Interviewer: The target is the bacterial protein ElaA: MITWQCLAFNQLNTLQLYQMMMLREEVFVVEQNCPYQDADGKDLQAKHVMAYQDGELVAYARIYTSEPLSAHIGRVVTKASARGKGLGQQLMQQAISQCQQHWPNANIHISAQRYLEDFYQGLGFVICSEPYLEDNIPHIGMEIRAND

The starting minibinder is: MSEEEENEELAEEQVRELKRLRREGKIGPVSERSLRYIERWLEAAEEEGFEGTRAYAFLRVLREAVREELAQ

In silico complex, binder last:
């Protein structure tokens, strides 16, 4: 059974913060060998979408807003042992729902790795930018527009 | 007691608990990579002006504990 939480940074307890940091390090720094700075100053203002299974953090995404008002989902990770069972789709559905709950008038933006474009289109994202490189990996901006 | 002193006491207690969990094998070991990651979190918090938060106090105390562990 998977338990979902969406917590502001100051609501995280110590173990949750530690588990979040370690999962992000393991996936982005170790597995993906991405040299970019994972801790970018947005975490303390953000909300943290977390999935727990048997006391273990198995999926995580970060959501936050920027000016002019826009919601962002990023740092999307699943634990390697939990992959291949629809958890990534569930995670994104939770993150989208939380963005809509907290910021109902904001478009929801992602910077998507291009090989995942079809996955995100299936969740309702549409392309909203030209392609670009981020850490030498092809990306594209995608969004879900608010209902206006 | 000031809010800052309360945050420091809580952070010390929290880090002791993490050390215990690590000794018991319930969480994984730390490395030089972990330390650099914690330092980047601290730098980001300082740039955004979050030095007065519980999370910042925790990260500071955690950084020092990890430094000591790696120096052994």
């Amino acid at each position: 059974m998977i338990t979902w939480q969406c917590l502001a940074f100051n609501q995280l307890n110590t173990l949750q913060l530690y588990q979040m940091m370690m999962l992000r390090e393991e996936v982005f720094v170790v597995e993906q060998n991405c040299p970019y700075q994972d801790a970018d100053g947005k975490d303390l203002q953000a909300k943290h979408v977390m999935a727990y299974q048997d006391g273990e953090l198995v999926a995580y995404a970060r959501i936050y807003t920027s000016e002019p008002l826009s919601a962002h989902i990023g740092r999307v990770v699943t634990k390697a042992s939990a992959r291949g069972k629809g958890l990534g789709q569930q995670l994104m559905q939770q993150a989208i729902s939380q963005c809509q709950q907290h910021w109902p008038n904001a478009n929801i933006h992602i910077s998507a790795q291009r090989y995942l474009e079809d996955f995100y289109q299936g969740l309702g994202f549409v392309i909203c930018s030209e392609p670009y490189l981020e850490d030498n990996i092809p990306h594209i901006g995608m969004e879900i527009r608010a209902n206006d | 007691m000031s809010e800052e002193e309360e945050n420091e006491e809580l952070a010390e207690e929290q880090v002791r608990e993490l050390k215990r969990l690590r000794r018991e094998g319930k969480i994984g070991p730390v490395s030089e990579r972990s330390l650099r990651y914690i330092e980047r979190w601290l730098e980001a918090a300082e740039e955004e002006g979050f030095e007065g938060t519980r999370a910042y106090a925790f990260l500071r105390v955690l950084r020092e504990a990890v430094r000591e562990e790696l120096a052994q």

All structures here, and all verdicts on binding, come from computation rather than experiment.

What does T53Y, in a binder loop, do?

Designer: It ranks lower than the starting design. Neither version settles into a reliable position on the target, so there are no contacts to explain the difference. The starting design remains the current lead.

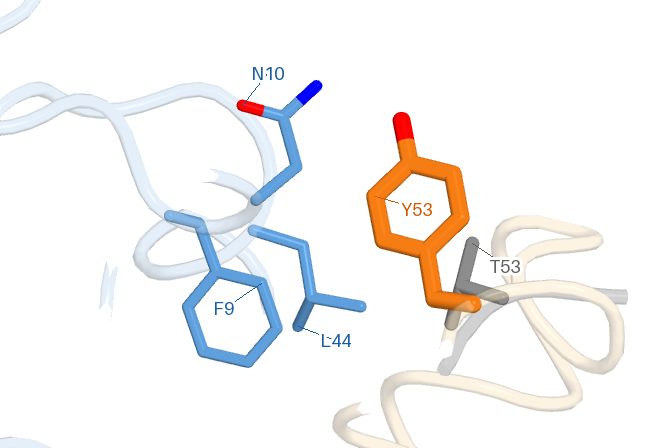
T53Y with target Phe9, Asn10 and Leu44, showing the old side chain in gray, the new one in orange and target residues in blue. These views use one predicted model apiece and draw its polar contacts as dashes; a bond that most other predictions lack is treated as absent in the text.

Interviewer: What about A45M, in the binder's second helix?

Designer: It comes out far ahead in the prediction. The binder now has a well-defined placement, with its Met45 lying against target Phe9 and Leu44. Alanine offers only a methyl group, so the longer, flexible methionine probably supplies the reach to anchor the helix on this hydrophobic patch. This variant becomes the current lead.

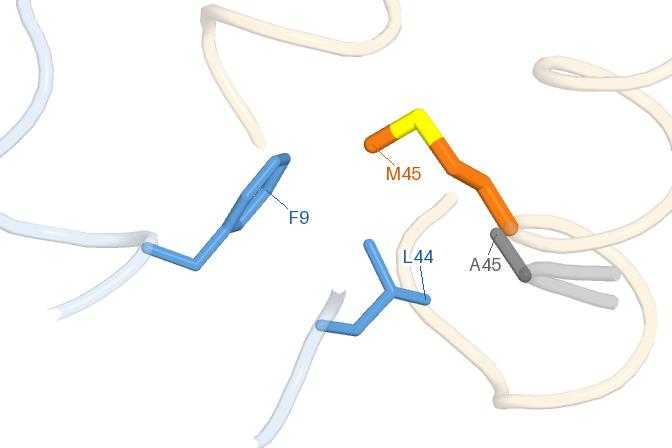
A45M with target Phe9 and Leu44.

Interviewer: How do Y37F and E48R in the second helix fare together with F58G in the third?

Designer: They underperform in silico and are dropped. On the binder, Tyr37 touches target Met21, Glu25 and Asp38 and hydrogen-bonds to Asp38. Phenylalanine lacks the hydroxyl for that bond, and trades target Glu25 for Ala39. Binder Phe58 rests on target Thr14 and Tyr18, whereas glycine only grazes Thr14. Binder position 48 meets target Leu44 either way. The lost bond and ring are plausible causes, but contacts also shift elsewhere, and no swap can be blamed alone.

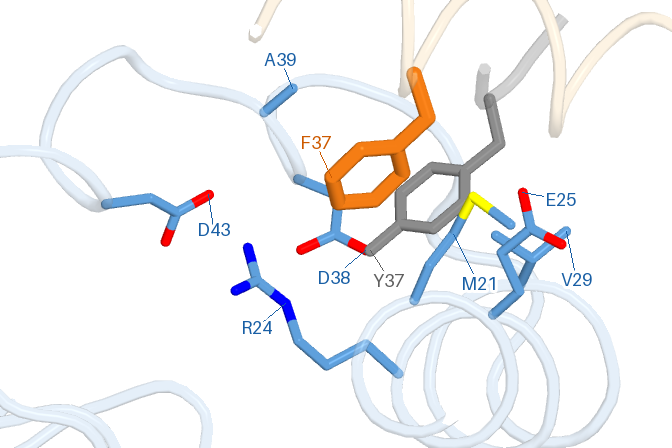
Y37F with target residues including Met21, Glu25, Asp38 and Ala39.

Interviewer: And V30R, in the loop before the binder's second helix?

Designer: It ranks level with the current lead and is not kept. Valine has no consistent partner here, while arginine reaches target Met22 and forms a salt bridge with target Glu25. However, binder Arg22 loses its hydrogen bond to target Tyr18, which may cancel the gain.

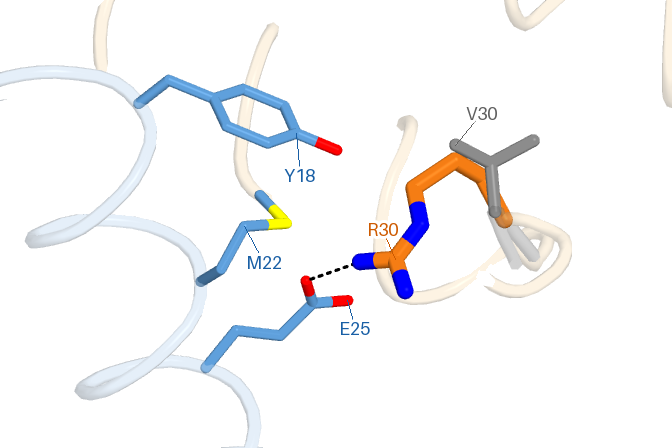
V30R with target Tyr18, Met22 and Glu25.

Interviewer: What happens with Q14D, in the binder's first helix?

Designer: This swap is expected to enhance affinity, and it joins A45M in the current lead. Glutamine and aspartate both touch target Thr14 and hydrogen-bond to it, so the contacts alone don't explain the gain. A shorter, charged side chain may make a better partner for that bond, with less flexibility to give up.

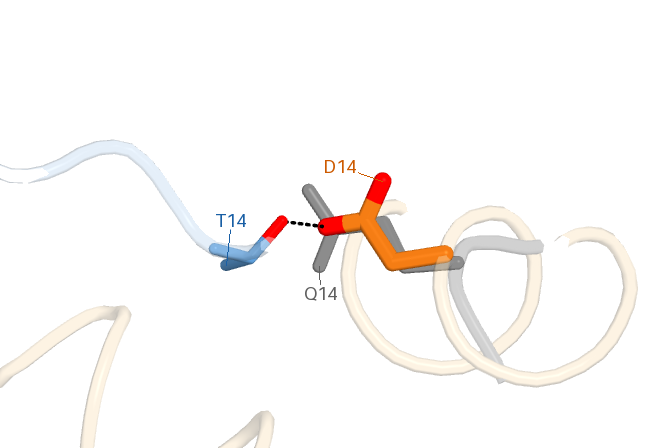
Q14D with target Thr14.

Interviewer: How does A55Q, in the binder's third helix, compare?

Designer: The prediction is essentially unchanged, so alanine stays. Glutamine keeps the contact with target Phe9, adds target Leu17 and hydrogen-bonds to the backbone of target Leu12. Meanwhile binder Trp41 loses touch with that same Leu17, so the glutamine may partly be taking over surface that is already covered.

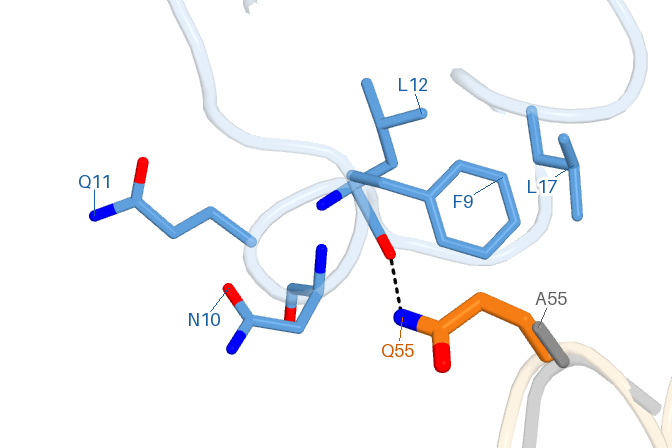
A55Q with target Phe9, Asn10, Gln11, Leu12 and Leu17.

Interviewer: And L62M, further along that helix?

Designer: It comes out behind in the prediction, and the binder keeps Leu62. Both side chains sit against target Tyr18, so no missing partner accounts for the result. Branched leucine may fit the ring more snugly than the more mobile methionine.

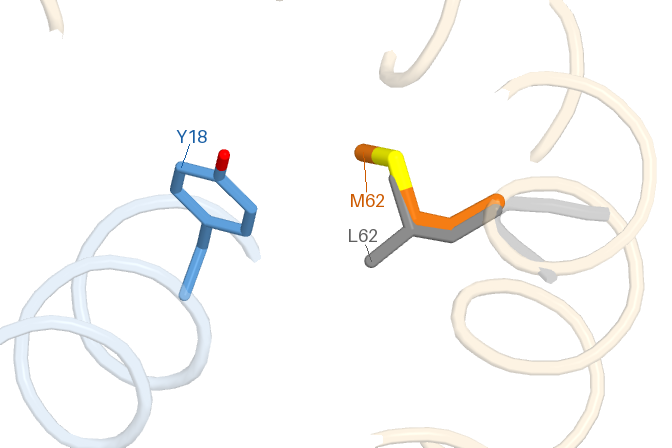
L62M with target Tyr18.

Interviewer: What if the binder takes G28P in the loop after its first helix, W41F in the second helix and A55Q in the third?

Designer: That variant ranks about the same, and none of it carries forward. Binder position 28 makes no lasting contact as glycine or proline. Binder Trp41 spans target Phe9, Leu17, Met20, Met21, Ala39 and Asp43, and the smaller phenylalanine gives up Leu17 and Ala39. Binder Gln55 picks up that Leu17 and hydrogen-bonds to the target backbone at Asn10 and Leu12, so gains and losses may balance.

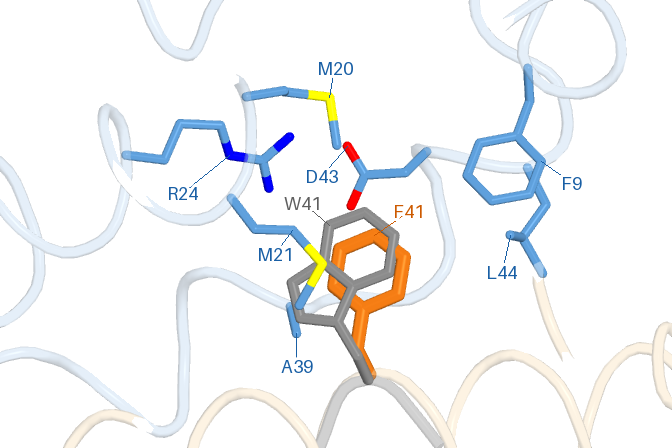
W41F with target residues including Phe9, Met20, Met21, Ala39 and Asp43.

Interviewer: What does F58P do in the binder's third helix?

Designer: It ranks far lower and is discarded. In the current lead, Phe58 covers target Thr14, Leu17 and Tyr18, but with proline the binder has no dependable placement at all. Proline removes the aromatic ring and cannot donate a helical backbone hydrogen bond, so it probably disturbs the helix as well as the contact.

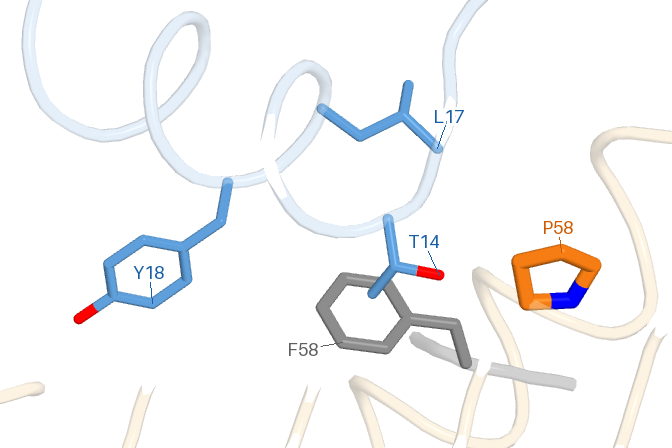
F58P with target Thr14, Leu17 and Tyr18.

Interviewer: And L59T, at the next position?

Designer: It is expected to hurt, so leucine stays. Binder Leu59 lies against target Leu17 and Met21, while the shorter, polar threonine reaches only Met21. Binder Trp41 also loses target Leu17, and binder Arg22 and Arg40 part from target Tyr18 and Ala39, respectively. Threonine seems a poor match for this greasy spot.

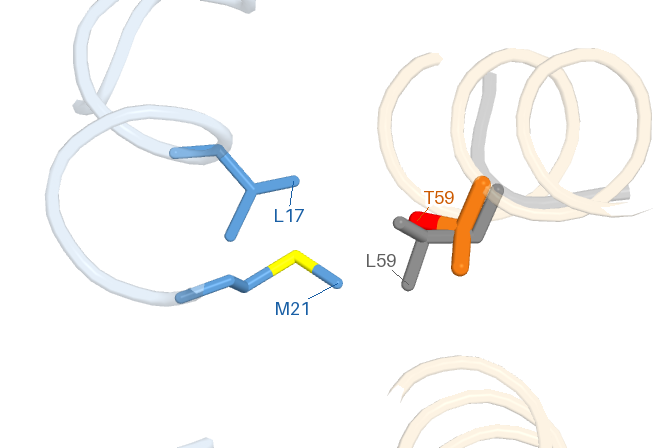
L59T with target Leu17 and Met21.

Interviewer: How about R36M, in the binder's second helix?

Designer: It ties with the current lead in silico and is not adopted. Arginine has no regular partner on the target, whereas methionine meets target Pro35. That contact may be too peripheral to matter.

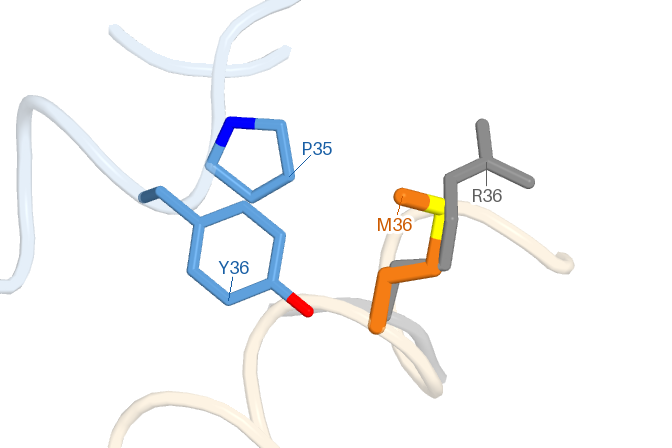
R36M with target Pro35 and Tyr36.

Interviewer: What comes of M45L, in the same helix?

Designer: Leucine is expected to reduce affinity, so the binder retains Met45. Both residues contact target Phe9 and Leu44, but with leucine, binder Arg40 no longer touches target Ala39 or hydrogen-bonds to its backbone. The branched side chain may seat the helix differently. Taken with the alanine result, this suggests that reach and shape matter here along with hydrophobicity.

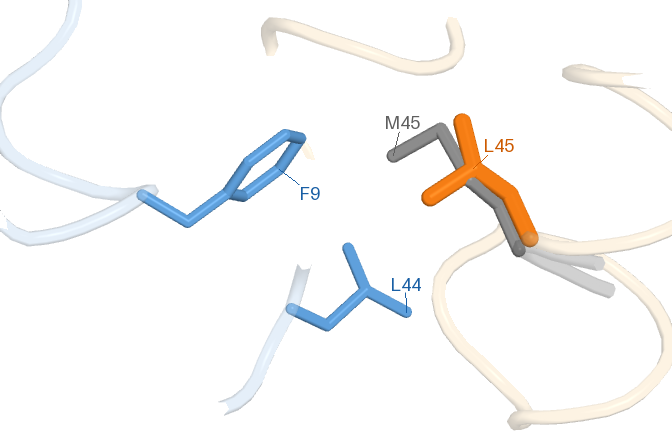
M45L with target Phe9 and Leu44.

Interviewer: And S31V, in the loop leading into that helix?

Designer: The variant ranks lower, and serine stays. Binder Ser31 only brushes target Glu25, and valine makes no sustained contact. Elsewhere, binder Arg40 loses target Tyr36 and binder Trp41 loses target Leu17. Serine often stabilizes the start of a helix, so its role could be to position other residues.

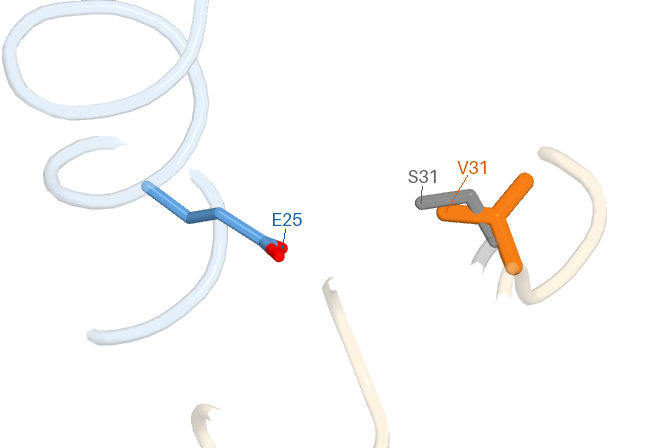
S31V with target Glu25.

Interviewer: Where does R36T, in the binder's second helix, land?

Designer: It comes out about even in the prediction, leaving the current lead as it is. Like methionine, threonine touches target Pro35 where arginine has no stable contact. With such different side chains ranking alike, this position appears tolerant.

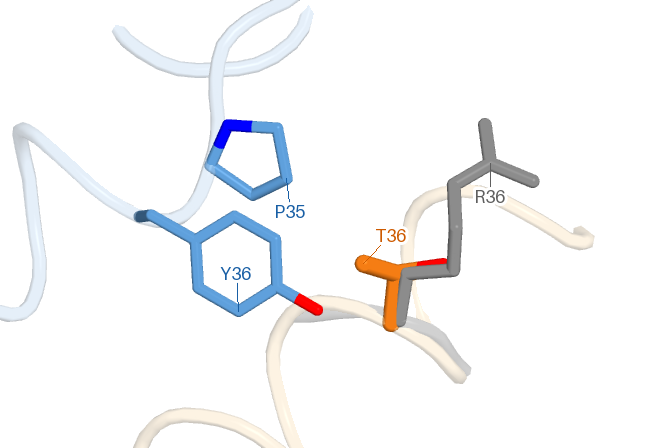
R36T with target Pro35 and Tyr36.

Interviewer: What about E9A in the binder's first helix, with I27A and G28P in the following loop?

Designer: Together they outperform the current lead in silico, and all three carry forward. Binder position 9 stays clear of the target, and binder Ala27 only skims target Tyr18, which isoleucine rests against. Where glycine has no firm contact, binder Pro28 now meets target Tyr18 and Met22, and its backbone hydrogen-bonds to that tyrosine. Binder Leu21 gains target Leu15 and binder Val30 gains target Tyr18, while binder Arg22 loses its bond to the tyrosine. Proline makes no such contacts in the earlier variant that retains binder Ile27, so alanine may give the loop room, though this variant cannot divide the credit.

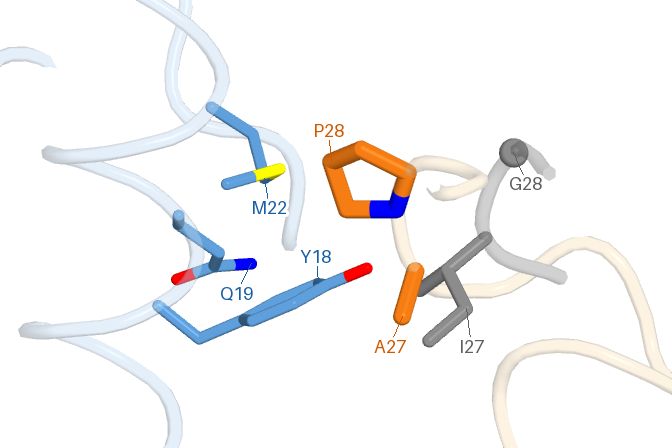
G28P and I27A, with the old binder laid onto the new pose, beside target Tyr18, Gln19 and Met22.

Interviewer: How does L59M fare in the binder's third helix?

Designer: It falls behind in the prediction and is set aside. Methionine touches target Leu17 and Met21, just as leucine does. Binder Leu21 loses target Leu15, while binder Arg22 regains its bond to target Tyr18 and binder Phe58 picks up target Leu17. These mixed changes give no clear cause, but the threonine and methionine results together suggest a preference for leucine's particular shape.

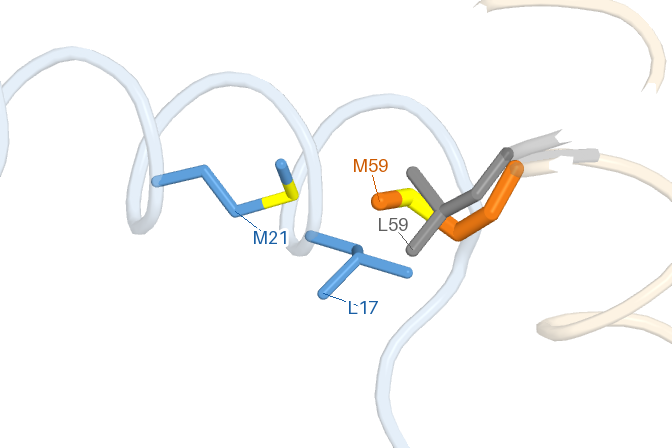
L59M with target Leu17 and Met21.

Interviewer: And P28G, which returns that binder loop position to glycine?

Designer: It is expected to hurt, so proline stays. Glycine has only a glancing contact with target Tyr18, losing both the backbone hydrogen bond to it and the contact with target Met22. Binder Leu21 and Val30 also let go of the target, although binder Arg22 bonds to the tyrosine again. This isolates a contribution from proline in this setting, probably through both its ring and a stiffer loop.

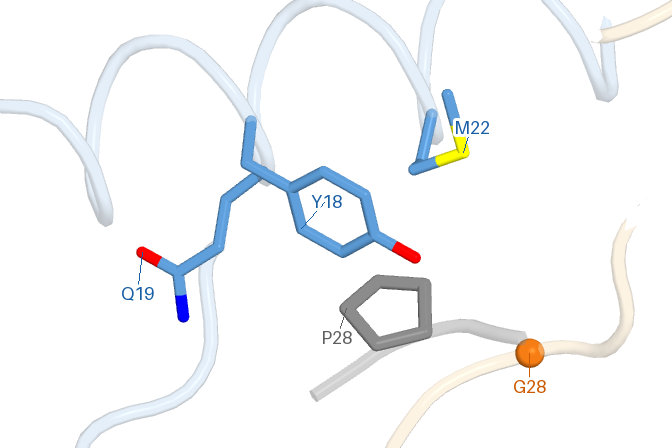
P28G with target Tyr18, Gln19 and Met22.

Interviewer: What happens when D14Y in the binder's first helix, P28G in the loop and F58K in the third helix come together?

Designer: The variant underperforms by a wide margin in silico and is rejected. No trustworthy placement remains. In the current lead, Asp14 hydrogen-bonds to target Thr14, Pro28 holds target Tyr18 and Met22, and Phe58 covers target Thr14 and Tyr18. Changing them all plausibly undoes the grip on that target helix, though each swap's share is unknown.

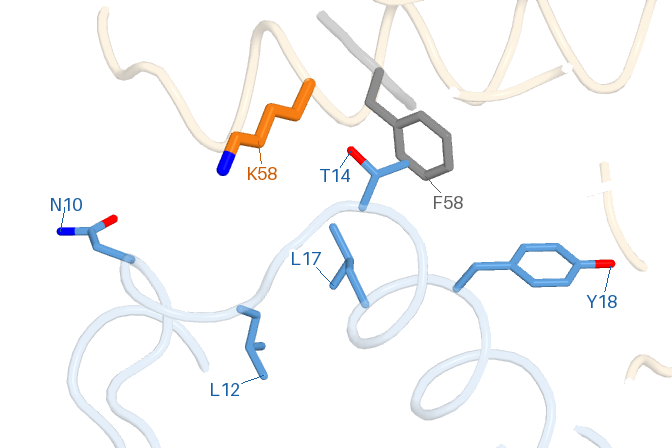
F58K with target Asn10, Leu12, Thr14, Leu17 and Tyr18.

Interviewer: Which design is best overall?

Designer: The one carrying E9A, Q14D, I27A, G28P and A45M. It ranks far higher than the start and has a confidently predicted interface. Its sequence is: MSEEEENEALAEEDVRELKRLRREGKAPPVSERSLRYIERWLEAMEEEGFEGTRAYAFLRVLREAVREELAQ

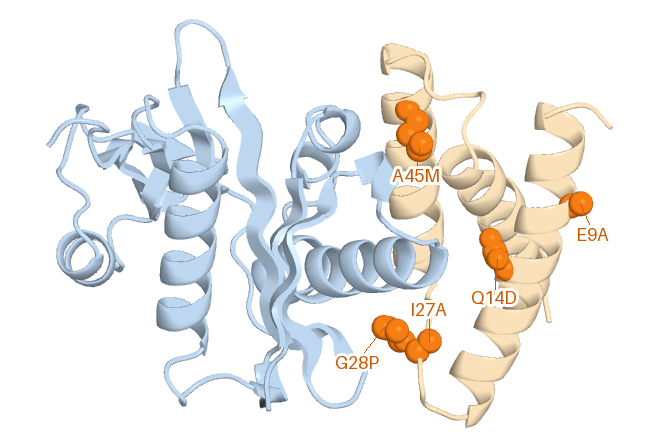
The whole final complex, with the target pale blue, the binder pale orange and side chains that differ from the start as orange spheres.

Interviewer: What does this target want from a binder?

Designer: The predictions favor well-fitted hydrophobic side chains across neighboring patches. Binder Met45 covers target Phe9 and Leu44, with binder Phe50 alongside. Binder Trp41 and Leu59 cover the area around target Met21. Target Tyr18 is surrounded by the binder's aromatic Phe58, its Leu18 and Leu62, and a loop bearing Pro28 and Val30.

The favored design adds hydrogen bonds from binder Asp14 to target Thr14, binder Ser34 to target Glu25, binder Tyr37 to target Asp38, and binder Arg40 to the backbone of target Ala39. Of these, only the aspartate is tested by a swap of its own.

On the binder, the predictions argue against alanine or leucine at 45, threonine or methionine at 59, methionine at 62, valine at 31 and glycine at 28 beside Ala27. Every variant replacing binder Phe58 ranks lower, with proline alone enough for a large drop. Extra contacts from swaps at binder positions 30, 36 and 55 bring no predicted gain, so the fit at the main patches appears to matter more than added contact.